User: The target is a universal stress protein from Miltoncostaea.

Target sequence: MTTAYHHIACCLDDSDAARRALEEARRLRAIGEGRLSLVHVAQFPLPYAIGFGAPQPNPADLLDAARGWLEETAADVPEASPVLLEGYPPAETCAWAADNAVDLIICAAHRSLPQRLALGSFAHYMVNHAPCPVLVLRARPQAEGRR

Starting antibody Fv, with heavy (HC) and light (LC) chains each numbered sequentially: VH: QVQLVQSGAEVKKPGSSVKVSCKASGGNISLLAISWVRQAPGQGLEWMGWIRSNKGEINYAQKFQGRVIITADESSNTAYMELNSLKSEDTAVYYCAKMRMSYYLRDDDGSPSALAIWGQGTMVTVSS VL: DIVLTQTPLSLPVSLGDQASISCRSSQSLLDRYGLNSLHWYLQKPGQSPKLLIYKGFIQASGVPDRFSGSGSGTDFTLKISRVEAEDLGVYFCSQTTESGVVTFGAGTKLELK

The two are predicted to dock like this:
């Protein structure tokens, strides 16, 4: 074996696409037996709240809720270490990866399945700014539209 | 994880210069925001400046402007702090530290925040 | 110039006590996003400082839950719910400006009675 990843960061949110990314991260981590980090970024500030003049959520409450979710999700993945960050998700993820010697970032192409021809904003940022290789998982082709 | 390992203790005469090194492992020095902080014996912490070389960002504390030079060398993965015209009151432990960068907007270059990871320190003694 | 004033400068405790350390800033540290650019460090004897709390209340990785930060604007507090022997040392608050200028408080020495 000529290459094994020593530290894989899997980008998590509350989406089916992120769950598929996690499955792949677990398989790739098992090959090299390296570190696996489950990275979730609690987004702050919320851009739409700024535009509507609404106050931002209390940062402590936002982080507490995100921590609870991440701990529950990580409980099913005993080989991984949960990582909670706050801020702009793709930029915070890239910065954390650089700080922690991450040699592979795994993320989904989209948070959901609106259109498969374009990358979501998170994945687009990752492929342009990440400090290491990025594996972007696309959604499977839908049966609708087949000939 | 990033680790910072500094050069060994030095004894210097007044009027000379010292150059302390800070070698990074587990990360690329040119992408890191590295701050320099000193602590005189029995005293508190005093910030000297910081560098993020891939962005061309350097900032010096006003007290050290004109005496301190902070650089980074990507090929050796090492940051340096040089302090010129040494005086006895420059006797201190010198630390390098990696700053956490906080990002809140898509196009933000990040804002420096806390000193998240510290080197072990380098004692510099200035005596006649 | 931002000045950080820590009180007390020395805090004698017994193991198991709750401890509180105050940091007051000469200017508001609240940023445009509603977070405070106020951070806390512990320097144990003979060691480098280590980050405990950043942005006023956020625990750094690996920091025990007994450490908490609170406050906003100009007045900040670090609390230790149950002091352990490994918590002894000097606590510093700091602030960081948007351009990366850092200032430190004078420190609070947490020591046994």
């Amino acid at each position: 074996m000529t290459t094994a990843y020593h530290h894989i960061a899997c980008c998590l949110d509350d989406s089916d696409a992120a769950r598929r990314a996690l499955e792949e991260a677990r398989r790739l981590r098992a090959i090299g037996e390296g570190r696996l980090s489950l990275v979730h970024v609690a987004q702050f500030p919320l851009p739409y709240a700024i535009g509507f003049g609404a106050p931002q959520p209390n940062p402590a409450d936002l982080l507490d809720a995100a921590r609870g979710w991440l701990e529950e999700t990580a409980a099913d993945v005993p080989e991984a270490s949960p990582v909670l960050l706050e801020g702009y998700p793709p930029a915070e993820t890239c910065a954390w990866a650089a700080d922690n010697a991450v040699d592979l970032i795994i993320c989904a192409a989209h948070r959901s399945l609106p259109q498969r021809l374009a990358l979501g904003s998170f994945a687009h940022y990752m492929v342009n700014h990440a400090p290491c290789p990025v594996l972007v998982l696309r959604a499977r082709p839908q049966a609708e539209g087949r000939r | 994880q990033v680790q910072l390992v500094q050069s060994g203790a030095e004894v210097k005469k007044p009027g000379s210069s010292v150059k302390v090194s800070c070698k990074a492992s587990g990360g690329n020095i040119s992408l890191l925001a590295i701050s320099w902080v000193r602590q005189a014996p029995g005293q508190g912490l005093e910030w000297m400046g910081w560098i993020r070389s891939n962005k061309g960002e350097i900032n010096y504390a006003q007290k050290f402007q004109g005496r301190v030079i902070i650089t980074a060398d990507e090929s050796s993965n090492t940051a340096y702090m040089e302090l010129n015209s040494l005086k006895s009151e420059d006797t201190a432990v010198y630390y390098c530290a990696k700053m956490r960068m906080s990002y809140y907007l898509r196009d933000d270059d990040g804002s420096p925040s806390a000193l998240a990871i510290w080197g072990q320190g380098t004692m510099v003694t200035v005596s006649s | 110039d931002i000045v950080l004033t820590q009180t007390p400068l020395s805090l004698p405790v017994s193991l198991g006590d709750q401890a509180s350390i105050s940091c007051r800033s000469s200017q508001s540290l609240l940023d445009r996003y509603g977070l405070n650019s106020l951070h806390w460090y512990l320097q144990k004897p003979g060691q480098s400082p280590k980050l405990l709390i950043y942005k006023g209340f956020i625990q750094a990785s690996g920091v025990p839950d007994r450490f908490s930060g609170s406050g906003s604007g100009t007045d900040f507090t670090l609390k230790i719910s149950r002091v352990e022997a490994e918590d002894l040392g000097v606590y510093f608050c700091s602030q960081t400006t948007e351009s990366g200028v850092v200032t430190f408080g004078a420190g609070t020495k947490l020591e046994l009675k």

Advisor: Every structure and binding effect here is predicted by computation, not measured.

User: Does HC G27A/Y103L/Y104N improve binding, or is it a liability?

Advisor: It's a major predicted liability, leaving no reliable pose. In the parent, HC Y103 lies against target A91, E92 and A95 and hydrogen-bonds through its backbone to Y88 and E92. HC Y104 rests on target P45 and G87, while HC G27 only grazes target A98. Losing two aromatic rings from CDR-H3 plausibly matters, but this mutant cannot separate the three replacements.

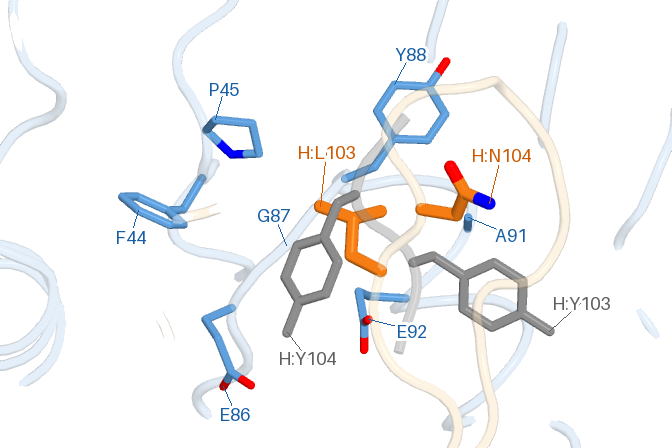
HC Y103L/Y104N overlaid on the parent's pose near target P45, G87, A91 and E92, with old side chains gray, new ones orange and target residues blue. The close-ups each come from a single predicted structure, whose polar contacts are dashed; the discussion ignores those that don't recur across predictions.

User: Would you keep the HC R100Y mutant or drop it?

Advisor: Drop it; predicted binding suffers badly. HC R100 forms salt bridges with target E86 and E92, and with tyrosine there the antibody finds no convincing placement. A neutral ring cannot pair with those carboxylates as arginine does, which suggests the positive charge is important.

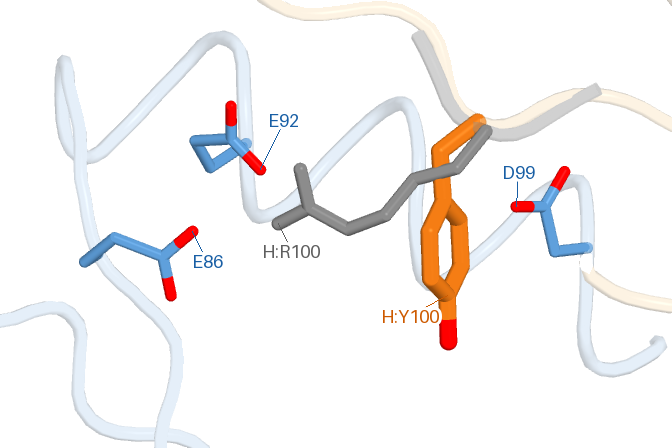
HC R100Y overlaid on the parent's pose, with target E86, E92 and D99.

User: Does HC Y103G hurt the antibody's binding?

Advisor: Yes, it hurts predicted binding severely, and again no dependable pose emerges. Glycine removes the ring that covers target A91, E92 and A95. Its flexibility may also unsettle the backbone that hydrogen-bonds to the target.

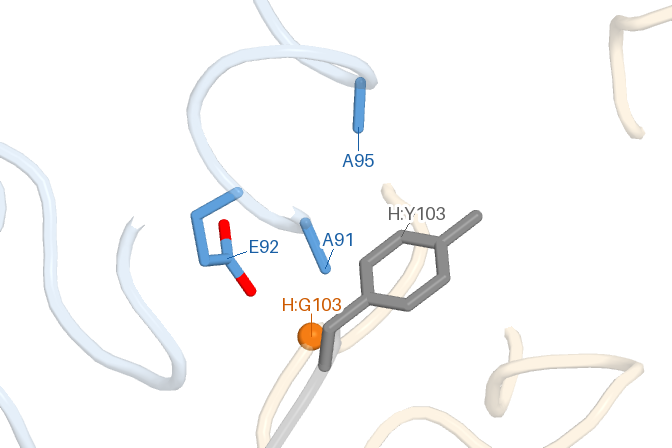
HC Y103G overlaid on the parent's pose, with target A91, E92 and A95.

User: Does HC R106L weaken the interaction with the target?

Advisor: No, the modelled interaction is essentially unaffected, and the parent stays. Both arginine and leucine lean on target Y88, so this contact does not appear to need a charge.

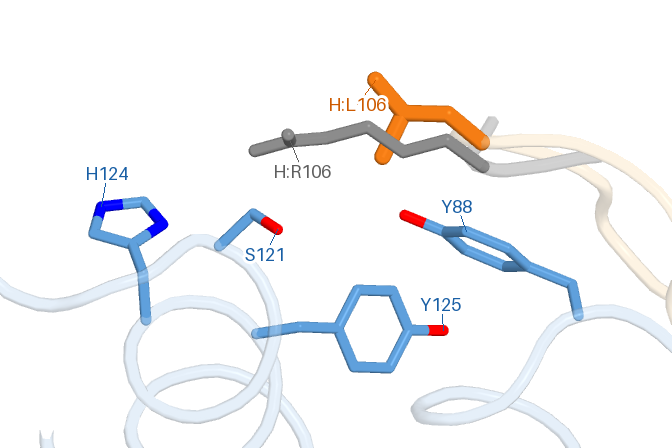
HC R106L beside target Y88, S121, H124 and Y125.

User: How does HC L105A fare against the target compared with the parent?

Advisor: It is predicted to fare better, and becomes the new parent. Leucine and alanine both merely brush target Y88, so the contacts don't explain the gain. A smaller side chain might let CDR-H3 settle more comfortably.

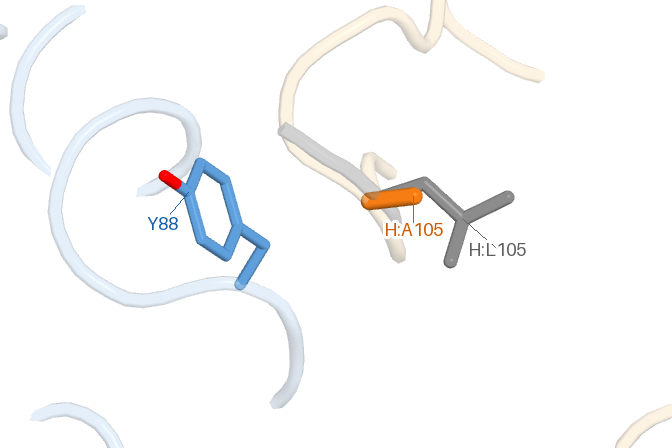
HC L105A near target Y88.

User: Does HC M99Y/M101R/R106P improve binding, or is it a liability?

Advisor: It's a predicted liability, so the parent is unchanged. HC position 99 has no stable contact either way, HC 101 still only skims target E92, and proline at HC 106 keeps the contact with target Y88. The contacts offer no explanation. An altered loop shape is possible, but no single replacement can be blamed.

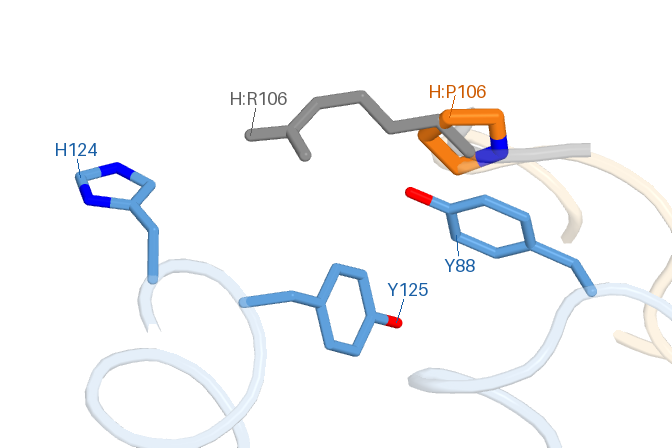
HC R106P beside target Y88, H124 and Y125.

User: Would you keep HC Y103L on its own, or drop it?

Advisor: Drop it; predicted binding falls sharply. Leucine preserves the backbone hydrogen bonds to target Y88 and E92 and still touches A91 and E92, but no longer reaches A95. Together with the glycine mutant, this suggests that the backbone bonds are not enough, and that this stretch of target helix favors tyrosine's long, flat side chain.

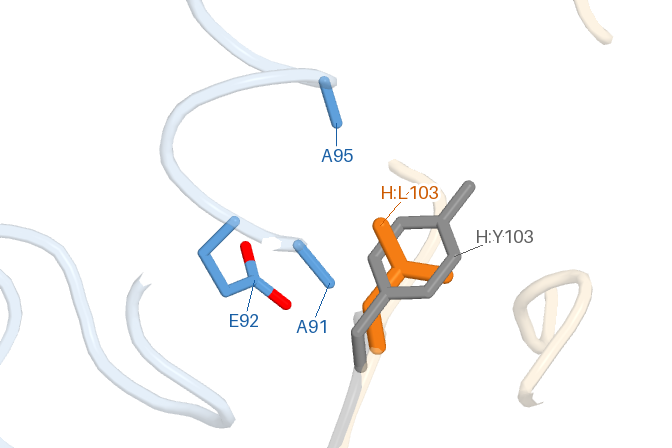
HC Y103L against target A91, E92 and A95.

User: Does LC Y54R hurt binding?

Advisor: No, it is predicted to help, and this mutant becomes the parent. LC Y54, a framework residue, rests against target E86 and hydrogen-bonds to it. Arginine makes a salt bridge there instead. The likely benefit is a charged partner for the glutamate in place of a neutral one.

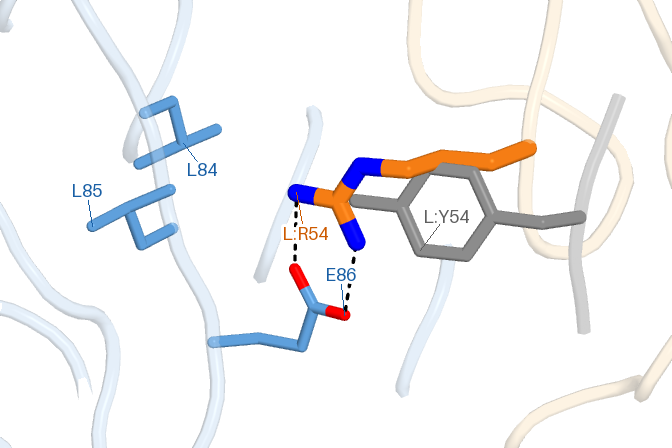
LC Y54R beside target L84, L85 and E86.

User: Does HC Y104F with LC G34I/L35Y weaken the interaction?

Advisor: Yes, it weakens the modelled interaction, and none of the three is kept. Without its hydroxyl, the HC 104 ring shifts from target F44 and G87 to P45. LC I34 meets target Q56, whereas the glycine only grazed P59. LC Y35 retains leucine's contact with target F44, and adds a hydrogen bond to that residue's backbone and a contact with E86. The added contacts bring no net benefit, and which replacement is costly remains unclear.

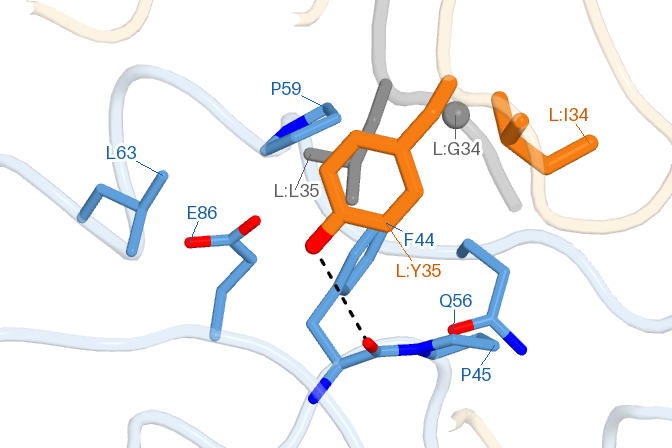
LC G34I/L35Y among target F44, P45, Q56, P59, L63 and E86.

User: How does HC S111I/A116D with LC L35F compare with the parent?

Advisor: It fares better in the prediction, and all three replacements carry forward. In CDR-L1, LC L35 touches only target F44, while phenylalanine spans F44, P59 and E86. HC Y103 also picks up packing against target E92. HC 111 makes no lasting contact before or after, and HC 116, previously out of contact, now puts a negative charge near target D99, which would ordinarily repel. The broader reach of LC F35 is a plausible source of the gain, but no mutant tests it alone.

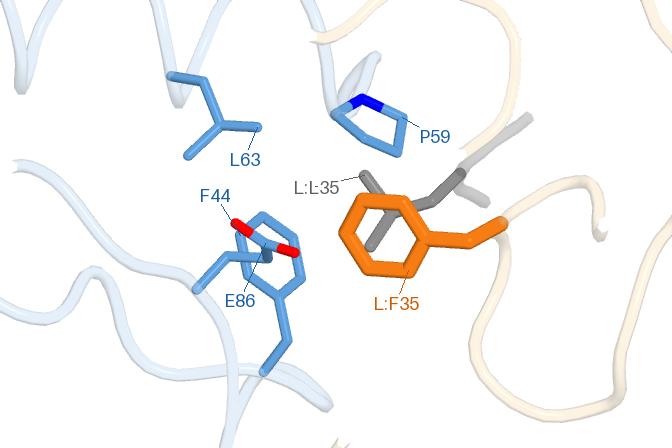
LC L35F among target F44, P59, L63 and E86.

User: Does HC M101L improve binding, or is it a liability?

Advisor: Neither; it's predicted to be neutral, so the parent stands. Methionine and leucine are both hydrophobic, and each makes only glancing contact with target E92. HC Y103 loses its packing on E92, at no evident cost.

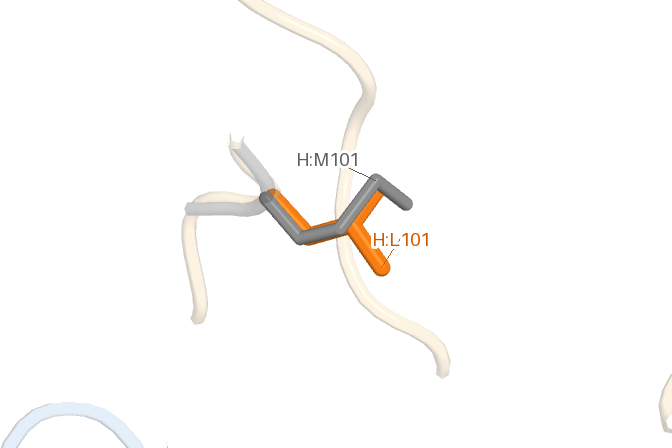
HC M101L, with no target residue close enough to be drawn.

User: Would you keep HC L32I with LC G34N/I58T, or drop it?

Advisor: Drop it; predicted binding is far worse. LC I58, in CDR-L2, sits against target L63 and E86, and the smaller, more polar threonine holds neither contact. HC 32 loses a faint touch on target D99, while LC 34 still just brushes target P59. The lost isoleucine packing is the most visible suspect, though the other replacements may contribute.

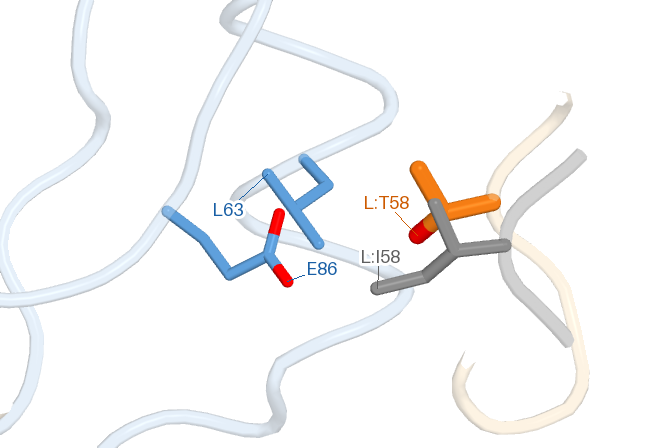
LC I58T near target L63 and E86.

User: Does LC Y33V hurt binding?

Advisor: No, predicted binding is essentially unchanged, and the parent is retained. Tyrosine lies on target P45, and valine touches both F44 and P45, while HC Y103 again loses its packing on target E92. A small hydrophobic side chain seems to serve this nonpolar target loop about as well as a ring.

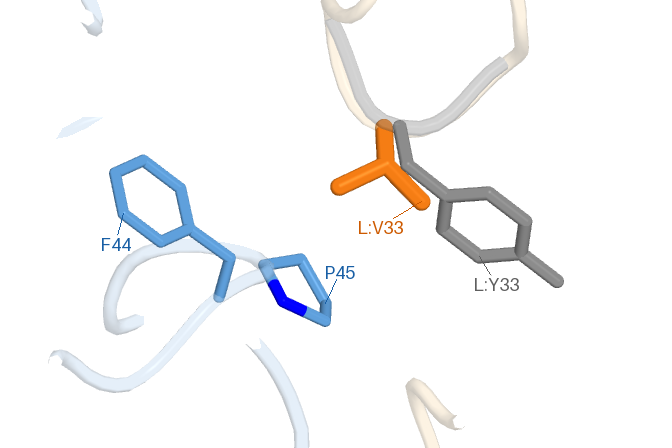
LC Y33V beside target F44 and P45.

User: Does HC R106S weaken the interaction?

Advisor: No, the computed interaction is about the same, and the parent stays. HC R106 contacts target Y88 and Y125 in this parent, and serine keeps only Y88. The packing of HC Y103 on target E92 also lapses. As with leucine, the result suggests that neither arginine's charge nor its length is needed here.

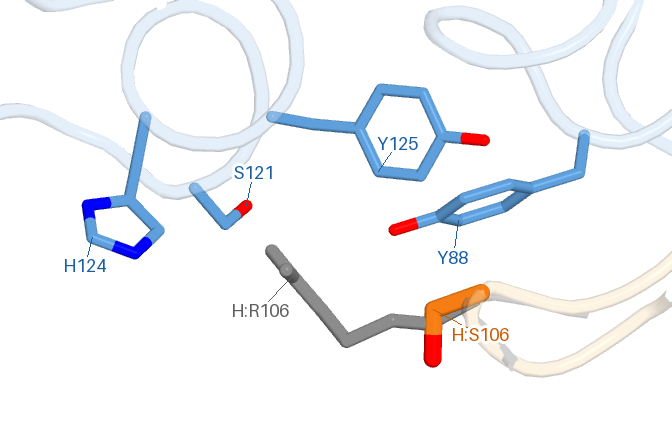
HC R106S near target Y88, S121, H124 and Y125.

User: Which design is best overall?

Advisor: The one carrying HC L105A/S111I/A116D and LC L35F/Y54R. It is predicted to bind far better than the starting antibody, and its interface is modelled with confidence.

Its sequence: VH: QVQLVQSGAEVKKPGSSVKVSCKASGGNISLLAISWVRQAPGQGLEWMGWIRSNKGEINYAQKFQGRVIITADESSNTAYMELNSLKSEDTAVYYCAKMRMSYYARDDDGIPSALDIWGQGTMVTVSS VL: DIVLTQTPLSLPVSLGDQASISCRSSQSLLDRYGFNSLHWYLQKPGQSPKLLIRKGFIQASGVPDRFSGSGSGTDFTLKISRVEAEDLGVYFCSQTTESGVVTFGAGTKLELK

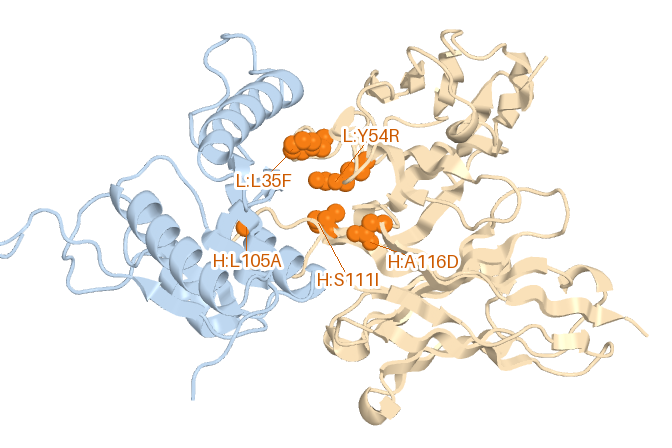
The whole final complex, with the target pale blue, the antibody pale orange and side chains that differ from the start as orange spheres.

User: What does this target want from a binder?

Advisor: The predictions favor positive charges facing its acidic residues. In the best design, HC R100 pairs with target E92, and LC R54 and K55 with target E86. HC K98 pairs with target D99, which HC V2 also holds through the backbone. Of these, HC 100 and LC 54 are tested directly, and both prefer arginine to tyrosine.

They also favor broad aromatic and hydrophobic coverage, above all tyrosine at HC 103 over target A91, E92 and A95. HC Y104 and LC F35 cover the area around target F44, and LC F57 and I58 meet target L63, though none of these four is varied alone.

Alanine is favored over leucine at HC 105, while HC 101, HC 106 and LC 33 tolerate the single replacements tried. The predictions argue against shrinking HC Y103 or removing the charge of HC R100 and, less certainly, against a small polar residue at LC 58.